Shaping a nanobody against a Nocardia DUF3168 protein

An isoleucine sits at the end of a helix, just after a proline, in a DUF3168 domain-containing protein from Nocardia. The surface around it is our target, and the binder is a nanobody of 124 residues. The structures and the changes in binding described here all come from computation, and none has been measured.

The target sequence, which may be one domain of the protein, is: MPRYPNVHEVLIALLSPIASTVKARRPAQPLPYNVVRRIGGNEDGITDRPVVRVDTYAATDERAEQLKEACRQRITESGGTLVGTILIDFAHEVSGGMDALASEPSDHRQSAVYQMSFRAS

The starting nanobody is: QVQLQESGGGLEQAGDSLRLSCAASGLTSSNYMLGWFRQAPGKEREFVAYINLDFGGTYYTNSVKGRFTISRDNAKNTVYLQMNSLKPEDTAVYYCARARPNSPNLGPSGFDYWGQGTQVTVSS

Here is the predicted structure of the unmutated complex.
């Protein structure tokens, strides 16, 4: 069976240089930070094409939007590059940010959805 | 006009600590990402640590995790590399570098401005 890269680990490595990046939100996590989750996508035995959501959290809506834009640029420019030993074939934004209330009143969240592509190793 | 100047290198014994500084000037509004690299004799320059001066993100190569801490001062134009539990394998010239805007590359080609380097030597 082909073995594909773990997209959560790829995104953590790609985005942690911008801000703290985790797979699951924890109570009282220091701001700002990103949460990354695979929400779909298919593989065909050669290529995996995960659909991932990146949630960015900050103290204000403006700061959350700025963090989202920094993450968007880093993700969308990552196609054809290596993260560690893993080649990212492509990475594209499929939906833009949305304002949403976070579970804590002082937290502001922006969300964006990307599709990425990886070959089996 | 970006200028980077490292300081704080020296000779230490294994197990000791040392703090390097990188003073930066001429930074633009390009995410303000700075990194530390090191180069041992006869080896290629390797990534050590990285900090985003705007959003506070940090990243470390595996061999230094838990021992080294990258940080910044409140003025946001100086970064520090706190090196604890030093080992002889940490001996190298340490360079401060500015990341190319929006580049995901953590290799040397992902960085467009470099300091002159500061020598760290760790004896056993």
């Amino acid at each position: 069976m082909p073995r594909y890269p773990n997209v959560h680990e790829v995104l953590i490595a790609l985005l942690s240089p911008i801000a703290s990046t985790v797979k699951a939100r924890r109570p009282a996590q220091p701001l700002p930070y990103n949460v990354v989750r695979r929400i779909g996508g298919n593989e065909d035995g050669i290529t995996d094409r995960p659909v991932v959501r990146v949630d960015t959290y900050a103290a204000t809506d403006e700061r959350a939007e700025q963090l989202k834009e920094a993450c968007r640029q880093r993700i969308t420019e990552s196609g054809g590059t290596l993260v560690g030993t893993i080649l990212i074939d492509f990475a594209h934004e499929v939906s833009g940010g949305m304002d949403a209330l976070a579970s804590e009143p002082s937290d502001h969240r922006q969300s964006a959805v990307y599709q990425m592509s990886f070959r089996a190793s | 006009q970006v200028q980077l100047q490292e300081s704080g290198g020296g000779l230490e014994q294994a197990g000791d600590s040392l703090r390097l500084s990188c003073a930066a000037s001429g930074l633009t509004s390009s995410n303000y990402m700075l990194g530390w690299f090191r180069q041992a004799p006869g080896k290629e320059r390797e990534f050590v640590a990285y900090i985003n001066l705007d959003f506070g993100g940090t990243y470390y190569t595996n061999s230094v995790k838990g021992r080294f801490t990258i940080s910044r001062d409140n003025a946001k134009n100086t970064v520090y590399l706190q090196m604890n539990s030093l080992k002889p394998e940490d001996t190298a010239v340490y360079y401060c570098a500015r990341a190319r805007p929006n580049s995901p590359n953590l290799g040397p080609s992902g960085f467009d401005y470099w300091g002159q380097g500061t020598q760290v030597t760790v004896s056993s």

Residues are numbered sequentially along each chain, without an antibody numbering scheme. In the starting model, the nanobody's CDR2 loop lies against target Ser16, Pro17 and Ile18 and reaches across to a helix bearing Arg63, Gln66 and Leu67. Its CDR3 loop meets the target around Gln73 and Arg74. Every substitution is made in the nanobody, and each variant is compared with its parent, the best design up to that point.

Is the nanobody predicted to bind the target better with Gly57→Arg, in CDR2? No, worse. In the parent, the backbone of Gly57 forms a hydrogen bond with the backbone of target Ile18, while the arginine variant has no reliable placement on the target. Glycine has no side chain and can adopt backbone angles that other residues find costly, so this close approach may depend on its small size or its flexibility. The starting design remains the parent.

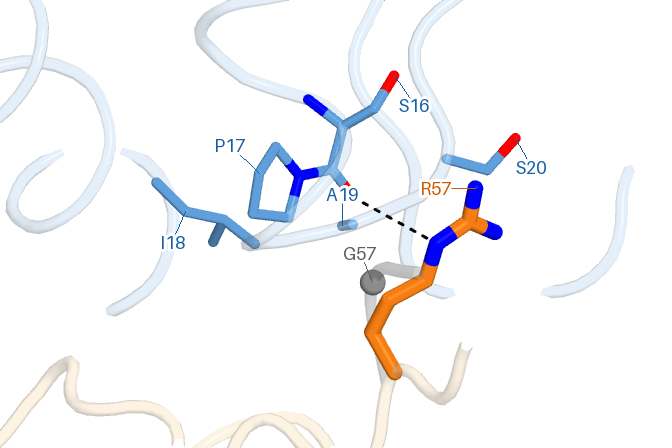
Gly57→Arg beside target Ser16 through Ser20, with the old residue in gray, the new side chain in orange and the target's residues in blue. These views use one predicted model apiece and draw its polar contacts as dashes; the text counts only contacts that most of the models share.

Can you tell whether Ser109→Thr, in CDR3, affects predicted binding? It doesn't appear to. Neither serine nor threonine makes lasting contact with the target from this position. The substitution keeps a hydroxyl and adds only a methyl group, which apparently has little to help or hinder here. Serine stays.

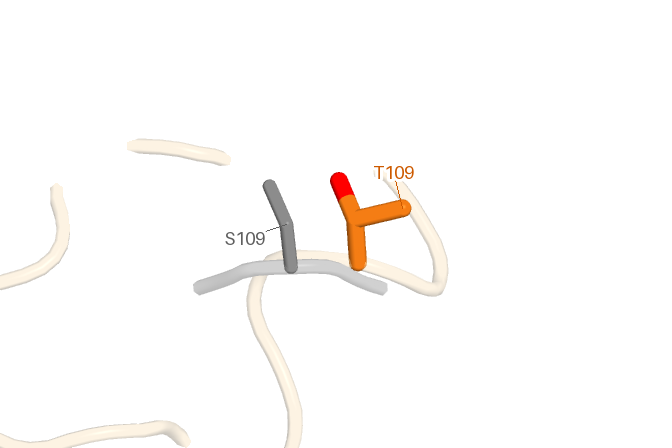
Ser109→Thr, with no target residue near enough to be drawn.

Is modelled binding better after Phe55→Tyr, in CDR2, or not? Not better; it is far worse. The parent's phenylalanine nestles among target Ile18, Pro32, Arg63, Gln66 and Leu67, and with tyrosine the model cannot settle on a bound arrangement. The only addition is a hydroxyl at the tip of the ring. That suggests a snug, largely nonpolar pocket with either no room for the hydroxyl or no partner for it.

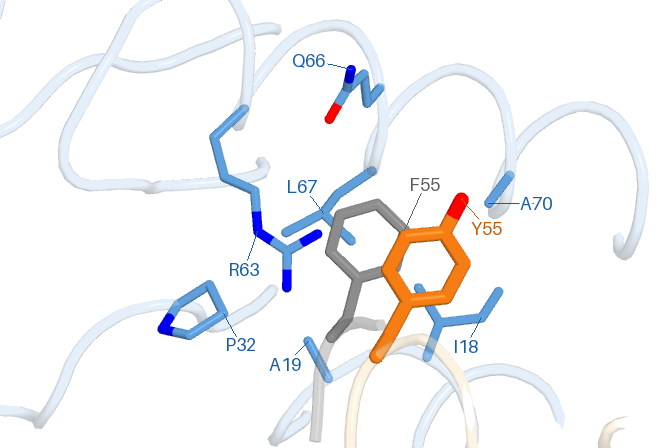
Phe55→Tyr among target Ile18, Ala19, Pro32, Arg63, Gln66, Leu67 and Ala70.

Is Pro104→Tyr, in CDR3, expected to be deleterious to binding? No; it is predicted to be advantageous. Proline rests against target Arg74, Ser78 and Thr81, whereas tyrosine keeps Arg74 and reaches Pro17 and Ile18 instead of the other two. Elsewhere, nanobody Asn52 gains a hydrogen bond to the backbone of target Pro17, while the hydrogen bonds from nanobody Asn102 to target Gln73 and from nanobody Ser103 to target Arg74 disappear.

An aromatic ring is well suited to covering proline and isoleucine while lying alongside an arginine, and that packing plausibly outweighs the lost bonds. This variant becomes the parent.

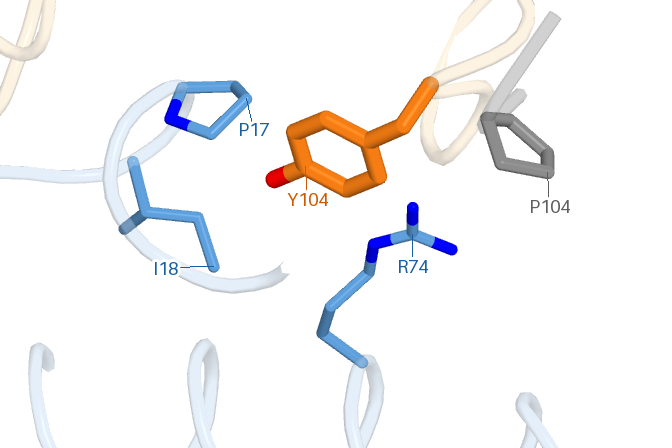
Pro104→Tyr with target Pro17, Ile18 and Arg74, the old binder laid onto the new pose.

Does the model have the nanobody binding better with Phe55→Gln? No, far worse. In the current parent, Phe55 touches target Ala19 as well as its earlier neighbours, but the glutamine variant yields no trustworthy complex. Glutamine has reasonable length, yet it offers a flexible chain and a polar amide where the pocket seems to favor a broad nonpolar face.

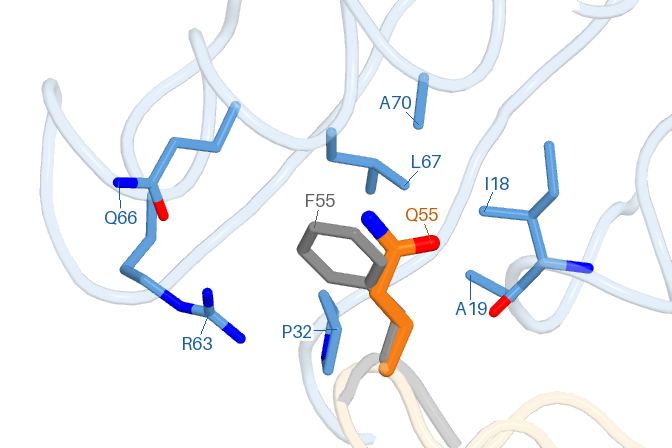
Phe55→Gln near target Ile18, Pro32, Arg63 and Leu67, the variant laid onto the parent's pose.

Would you say that Asp54→Arg, in CDR2, affects computed binding? It seems to: binding weakens greatly. Asp54 holds target Arg63 through a salt bridge and a hydrogen bond involving backbone, and after the substitution the nanobody's position is uncertain. Reversing the charge removes the salt bridge and would bring two positive side chains together, a likely reason for the loss. Aspartate is retained.

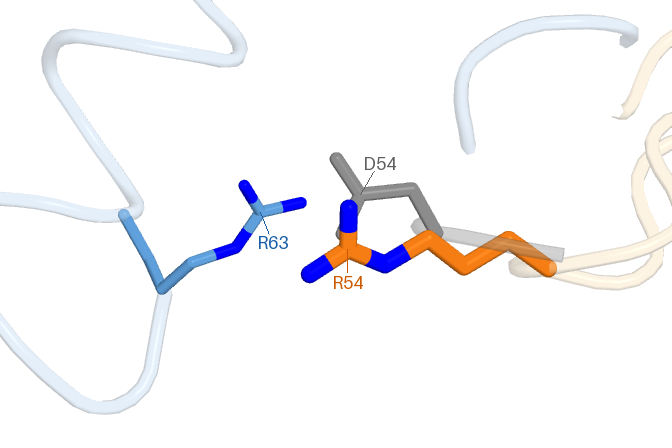
Asp54→Arg beside target Arg63.

Is predicted binding better after Phe55→Asp, or not? It is much worse. The ring's packing against target Ile18, Leu67 and the rest of the pocket gives way to a complex that cannot be modelled with confidence. You might expect an acid to suit nearby target Arg63, but nanobody Asp54 already pairs with it. Putting a short, charged group among nonpolar side chains probably costs more in lost water and lost packing than any attraction repays.

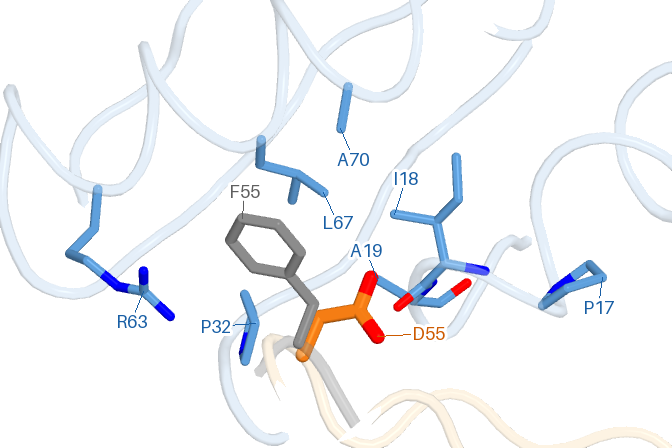
Phe55→Asp near target Ile18, Pro32, Arg63 and Leu67, the variant laid onto the parent's pose.

Is Phe55→His deleterious to modelled binding? Yes, severely. Histidine keeps a flat aromatic ring, yet the variant finds no dependable pose to replace the one in which phenylalanine fills the pocket. Its ring is smaller and carries polar nitrogens. Taken with tyrosine, it suggests that being aromatic is not enough, and that size and nonpolar character matter too.

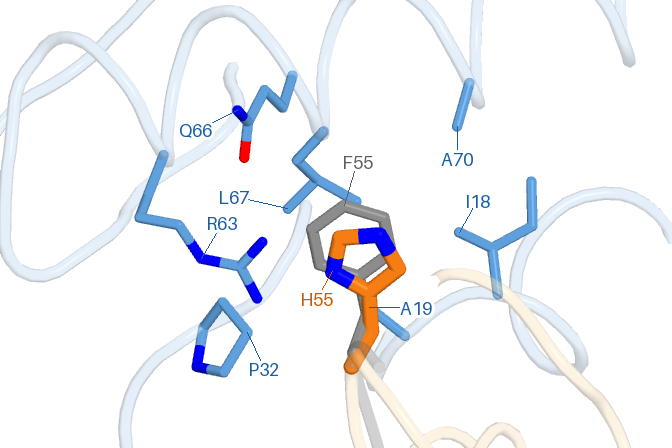
Phe55→His near target Ile18, Pro32, Gln66 and Leu67, the variant laid onto the parent's pose.

Should we expect the nanobody to bind better with Asn52→Glu, in CDR2? No, the prediction is far worse. The parent's asparagine lies against target Ile18 and hydrogen-bonds to the backbone of Pro17; the glutamate variant has no well-defined binding position. Glutamate is longer and charged, and its side chain cannot donate a hydrogen bond to a backbone carbonyl. A compact, neutral residue seems a better match for this spot.

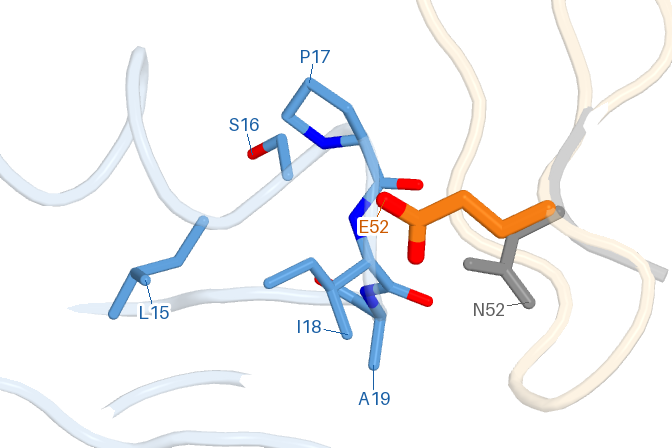
Asn52→Glu beside target Leu15 through Ala19, the variant laid onto the parent's pose.

Can you tell whether Phe55→Val changes predicted binding? It seems to: binding falls sharply. Phenylalanine spans the pocket from target Ile18 to Gln66 and Leu67, while valine leaves the model unsure where the nanobody sits. Valine is nonpolar, so added polarity cannot be the explanation here. Its short, branched side chain probably cannot reach the surfaces that the ring covers.

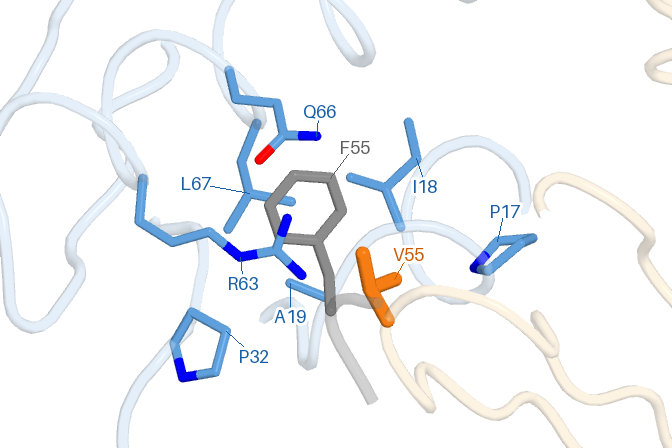
Phe55→Val among target Pro17, Ile18, Ala19, Pro32, Arg63, Gln66 and Leu67.

Is computed binding better after Gly57→Thr, or not? Not better, and worse by a wide margin. The parent has its backbone hydrogen bond to target Ile18, but no convincing pose emerges with threonine. This residue is much smaller than arginine and uncharged, so neither great length nor charge is needed to disturb the position. Its branch next to the backbone may crowd the target or restrict the loop.

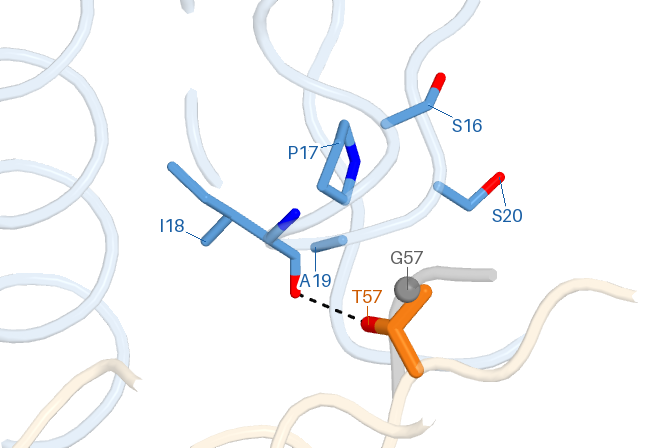
Gly57→Thr beside target Ser16, Pro17, Ile18, Ala19 and Ser20.

Is the pair Met33→Arg/Tyr50→Ile, in CDR1 and CDR2 respectively, predicted to be deleterious to binding? No; it is strongly advantageous. Met33 has no consistent contact with the target, and the arginine only grazes target Pro17. Ile50 packs against Pro17, as Tyr50 does in the parent. Around that same proline, nanobody Tyr59 gains packing, Tyr104 loses it, and Asn52 gives up its hydrogen bond.

These modest shifts do not explain so large a gain. The residues around target Pro17 may simply fit together better, but neither substitution is tested alone, so neither can take the credit. Both are carried forward in the new parent.

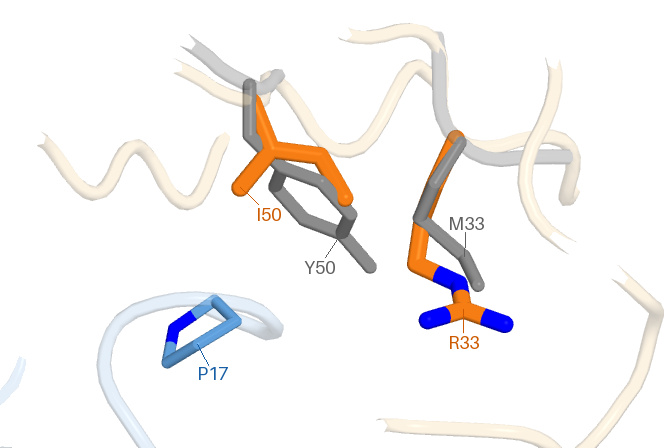
Met33→Arg/Tyr50→Ile with target Pro17.

Is the nanobody predicted to bind better with Tyr104→Asp? No, far worse. In this parent the tyrosine lies against target Ile18 and Arg74, whereas the aspartate variant cannot be placed reliably. A salt bridge to Arg74 might look attractive on paper. However, both proline and tyrosine fare better than aspartate seems to, and both offer a ring for packing, which suggests that the position values nonpolar surface over a complementary charge.

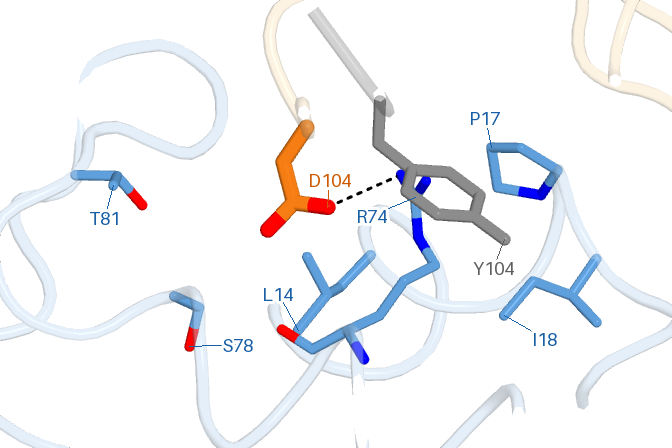
Tyr104→Asp near target Leu14, Pro17, Ile18, Arg74, Ser78 and Thr81.

Would you say that Phe55→Ala affects modelled binding? It seems to: binding is greatly weakened. Alanine removes the ring that touches target Ile18, Ala19, Pro32, Arg63, Gln66 and Leu67, and no credible complex results. Since it adds neither bulk nor polarity, this is the clearest sign that the ring's own packing helps anchor the nanobody.

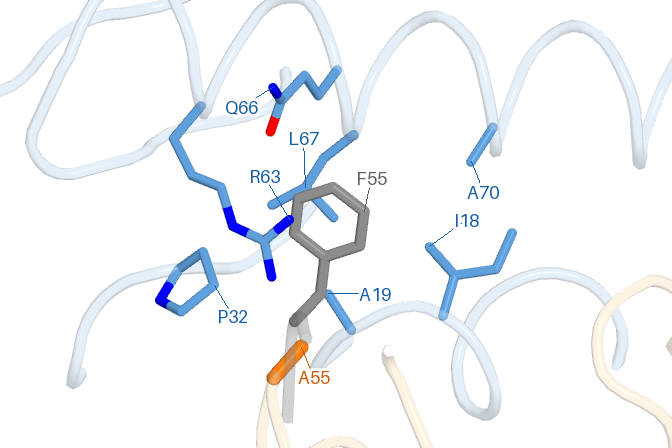
Phe55→Ala among target Ile18, Ala19, Pro32, Arg63, Gln66, Leu67 and Ala70.

Is predicted binding better after Asn52→Gly, or not? It is worse. Asparagine packs against target Ile18, while glycine just brushes Pro17. The hydrogen bond from Asn52 is already absent in this parent, so the cost more likely reflects lost packing or a looser loop. Together with glutamate, this points to a position that benefits from a side chain, provided it is modest and neutral.

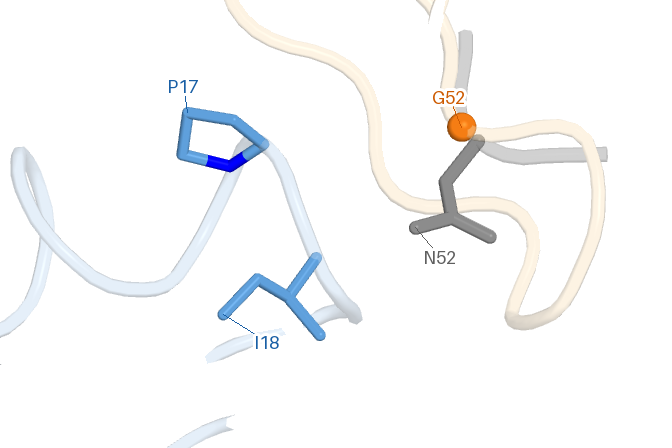
Asn52→Gly beside target Pro17 and Ile18.

Is Tyr59→Val, in CDR2, deleterious to computed binding? No; it is advantageous. Tyrosine touches target Ala13 and Pro17, and valine keeps only Pro17. Meanwhile, nanobody Tyr104 regains its own contact with that proline. A compact nonpolar residue may let the two loops close around Pro17 more comfortably, although the contacts alone do not establish this. The valine variant becomes the parent.

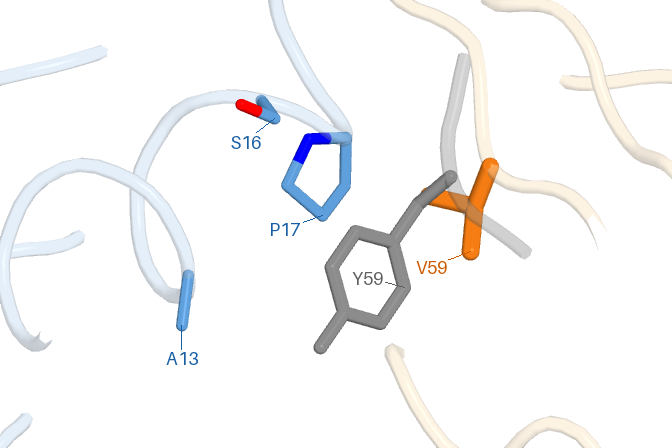
Tyr59→Val beside target Ala13, Ser16 and Pro17.

Does the model have the nanobody binding better with Gly57→Phe? No, far worse. Glycine still pairs its backbone with that of target Ile18, and the phenylalanine variant has no secure pose. Nonpolar target residues lie nearby, but a ring can use them only if the loop accommodates it. The difficulty is probably one of space or backbone shape, as with the other replacements here.

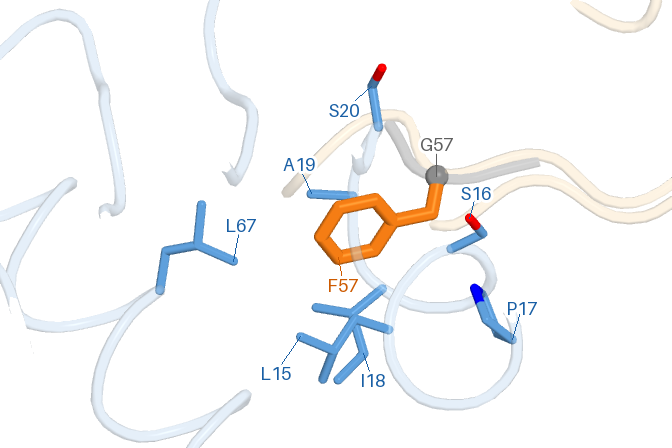
Gly57→Phe near target Leu15 through Ser20 and Leu67, the variant laid onto the parent's pose.

Can you tell whether Gly57→Asn affects predicted binding? It seems to: binding drops steeply. The parent's backbone bond to target Ile18 again gives way to an uncertain placement. Asparagine often stands in for glycine where a loop needs unusual backbone angles, so this result hints that room for a side chain is also lacking. Glycine stays.

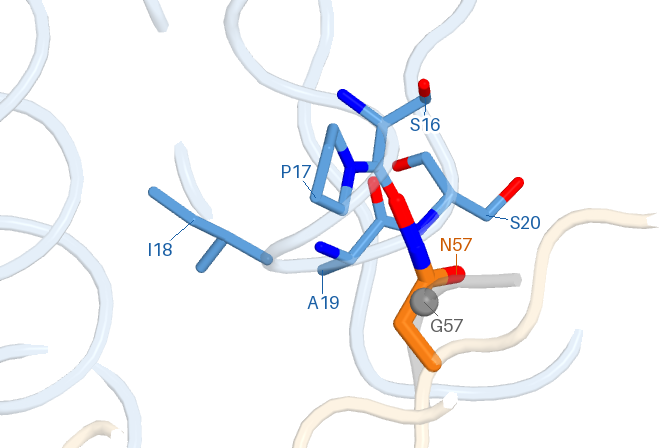
Gly57→Asn beside target Ser16, Pro17, Ile18, Ala19 and Ser20.

The best design overall carries Met33→Arg/Tyr50→Ile/Tyr59→Val/Pro104→Tyr. It is predicted to bind far better than the starting nanobody, and its interface is modelled with confidence.

Its sequence is: QVQLQESGGGLEQAGDSLRLSCAASGLTSSNYRLGWFRQAPGKEREFVAIINLDFGGTVYTNSVKGRFTISRDNAKNTVYLQMNSLKPEDTAVYYCARARPNSYNLGPSGFDYWGQGTQVTVSS

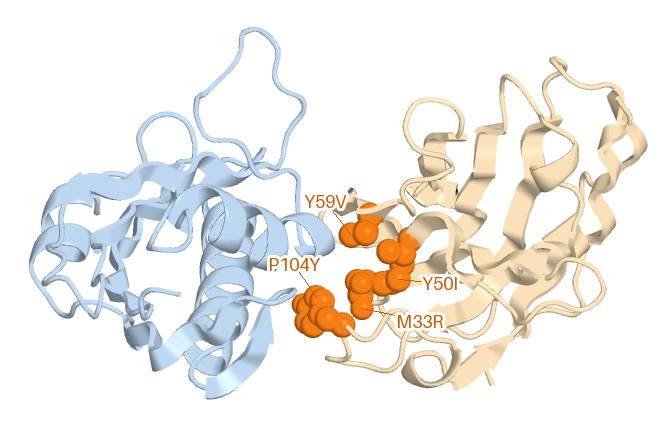
The whole final complex, with the target in pale blue, the nanobody in pale orange and the side chains that differ from the start as orange spheres.

What, then, does this target want from a binder? The predictions favor phenylalanine at nanobody position 55, filling the pocket formed by target Ile18, Ala19, Pro32, Arg63, Gln66 and Leu67. Beside it they favor aspartate at 54, paired with target Arg63, and a compact, neutral asparagine at 52 against Ile18. Glycine at 57 appears to permit the close backbone pairing with target Ile18, alongside the backbone bond from nanobody Thr58 to target Ser16.

Around target Pro17, the predictions favor fitted nonpolar packing: valine at nanobody position 59, and tyrosine at 104, which also covers target Ile18 and Arg74. Arg33 and Ile50 are supported only as a pair. The models argue against smaller or more polar residues at 55, any of the tested side chains at 57, glutamate or glycine at 52, and a positive charge at 54. They also discourage trading a well-packed ring for an acid merely because a target arginine is nearby.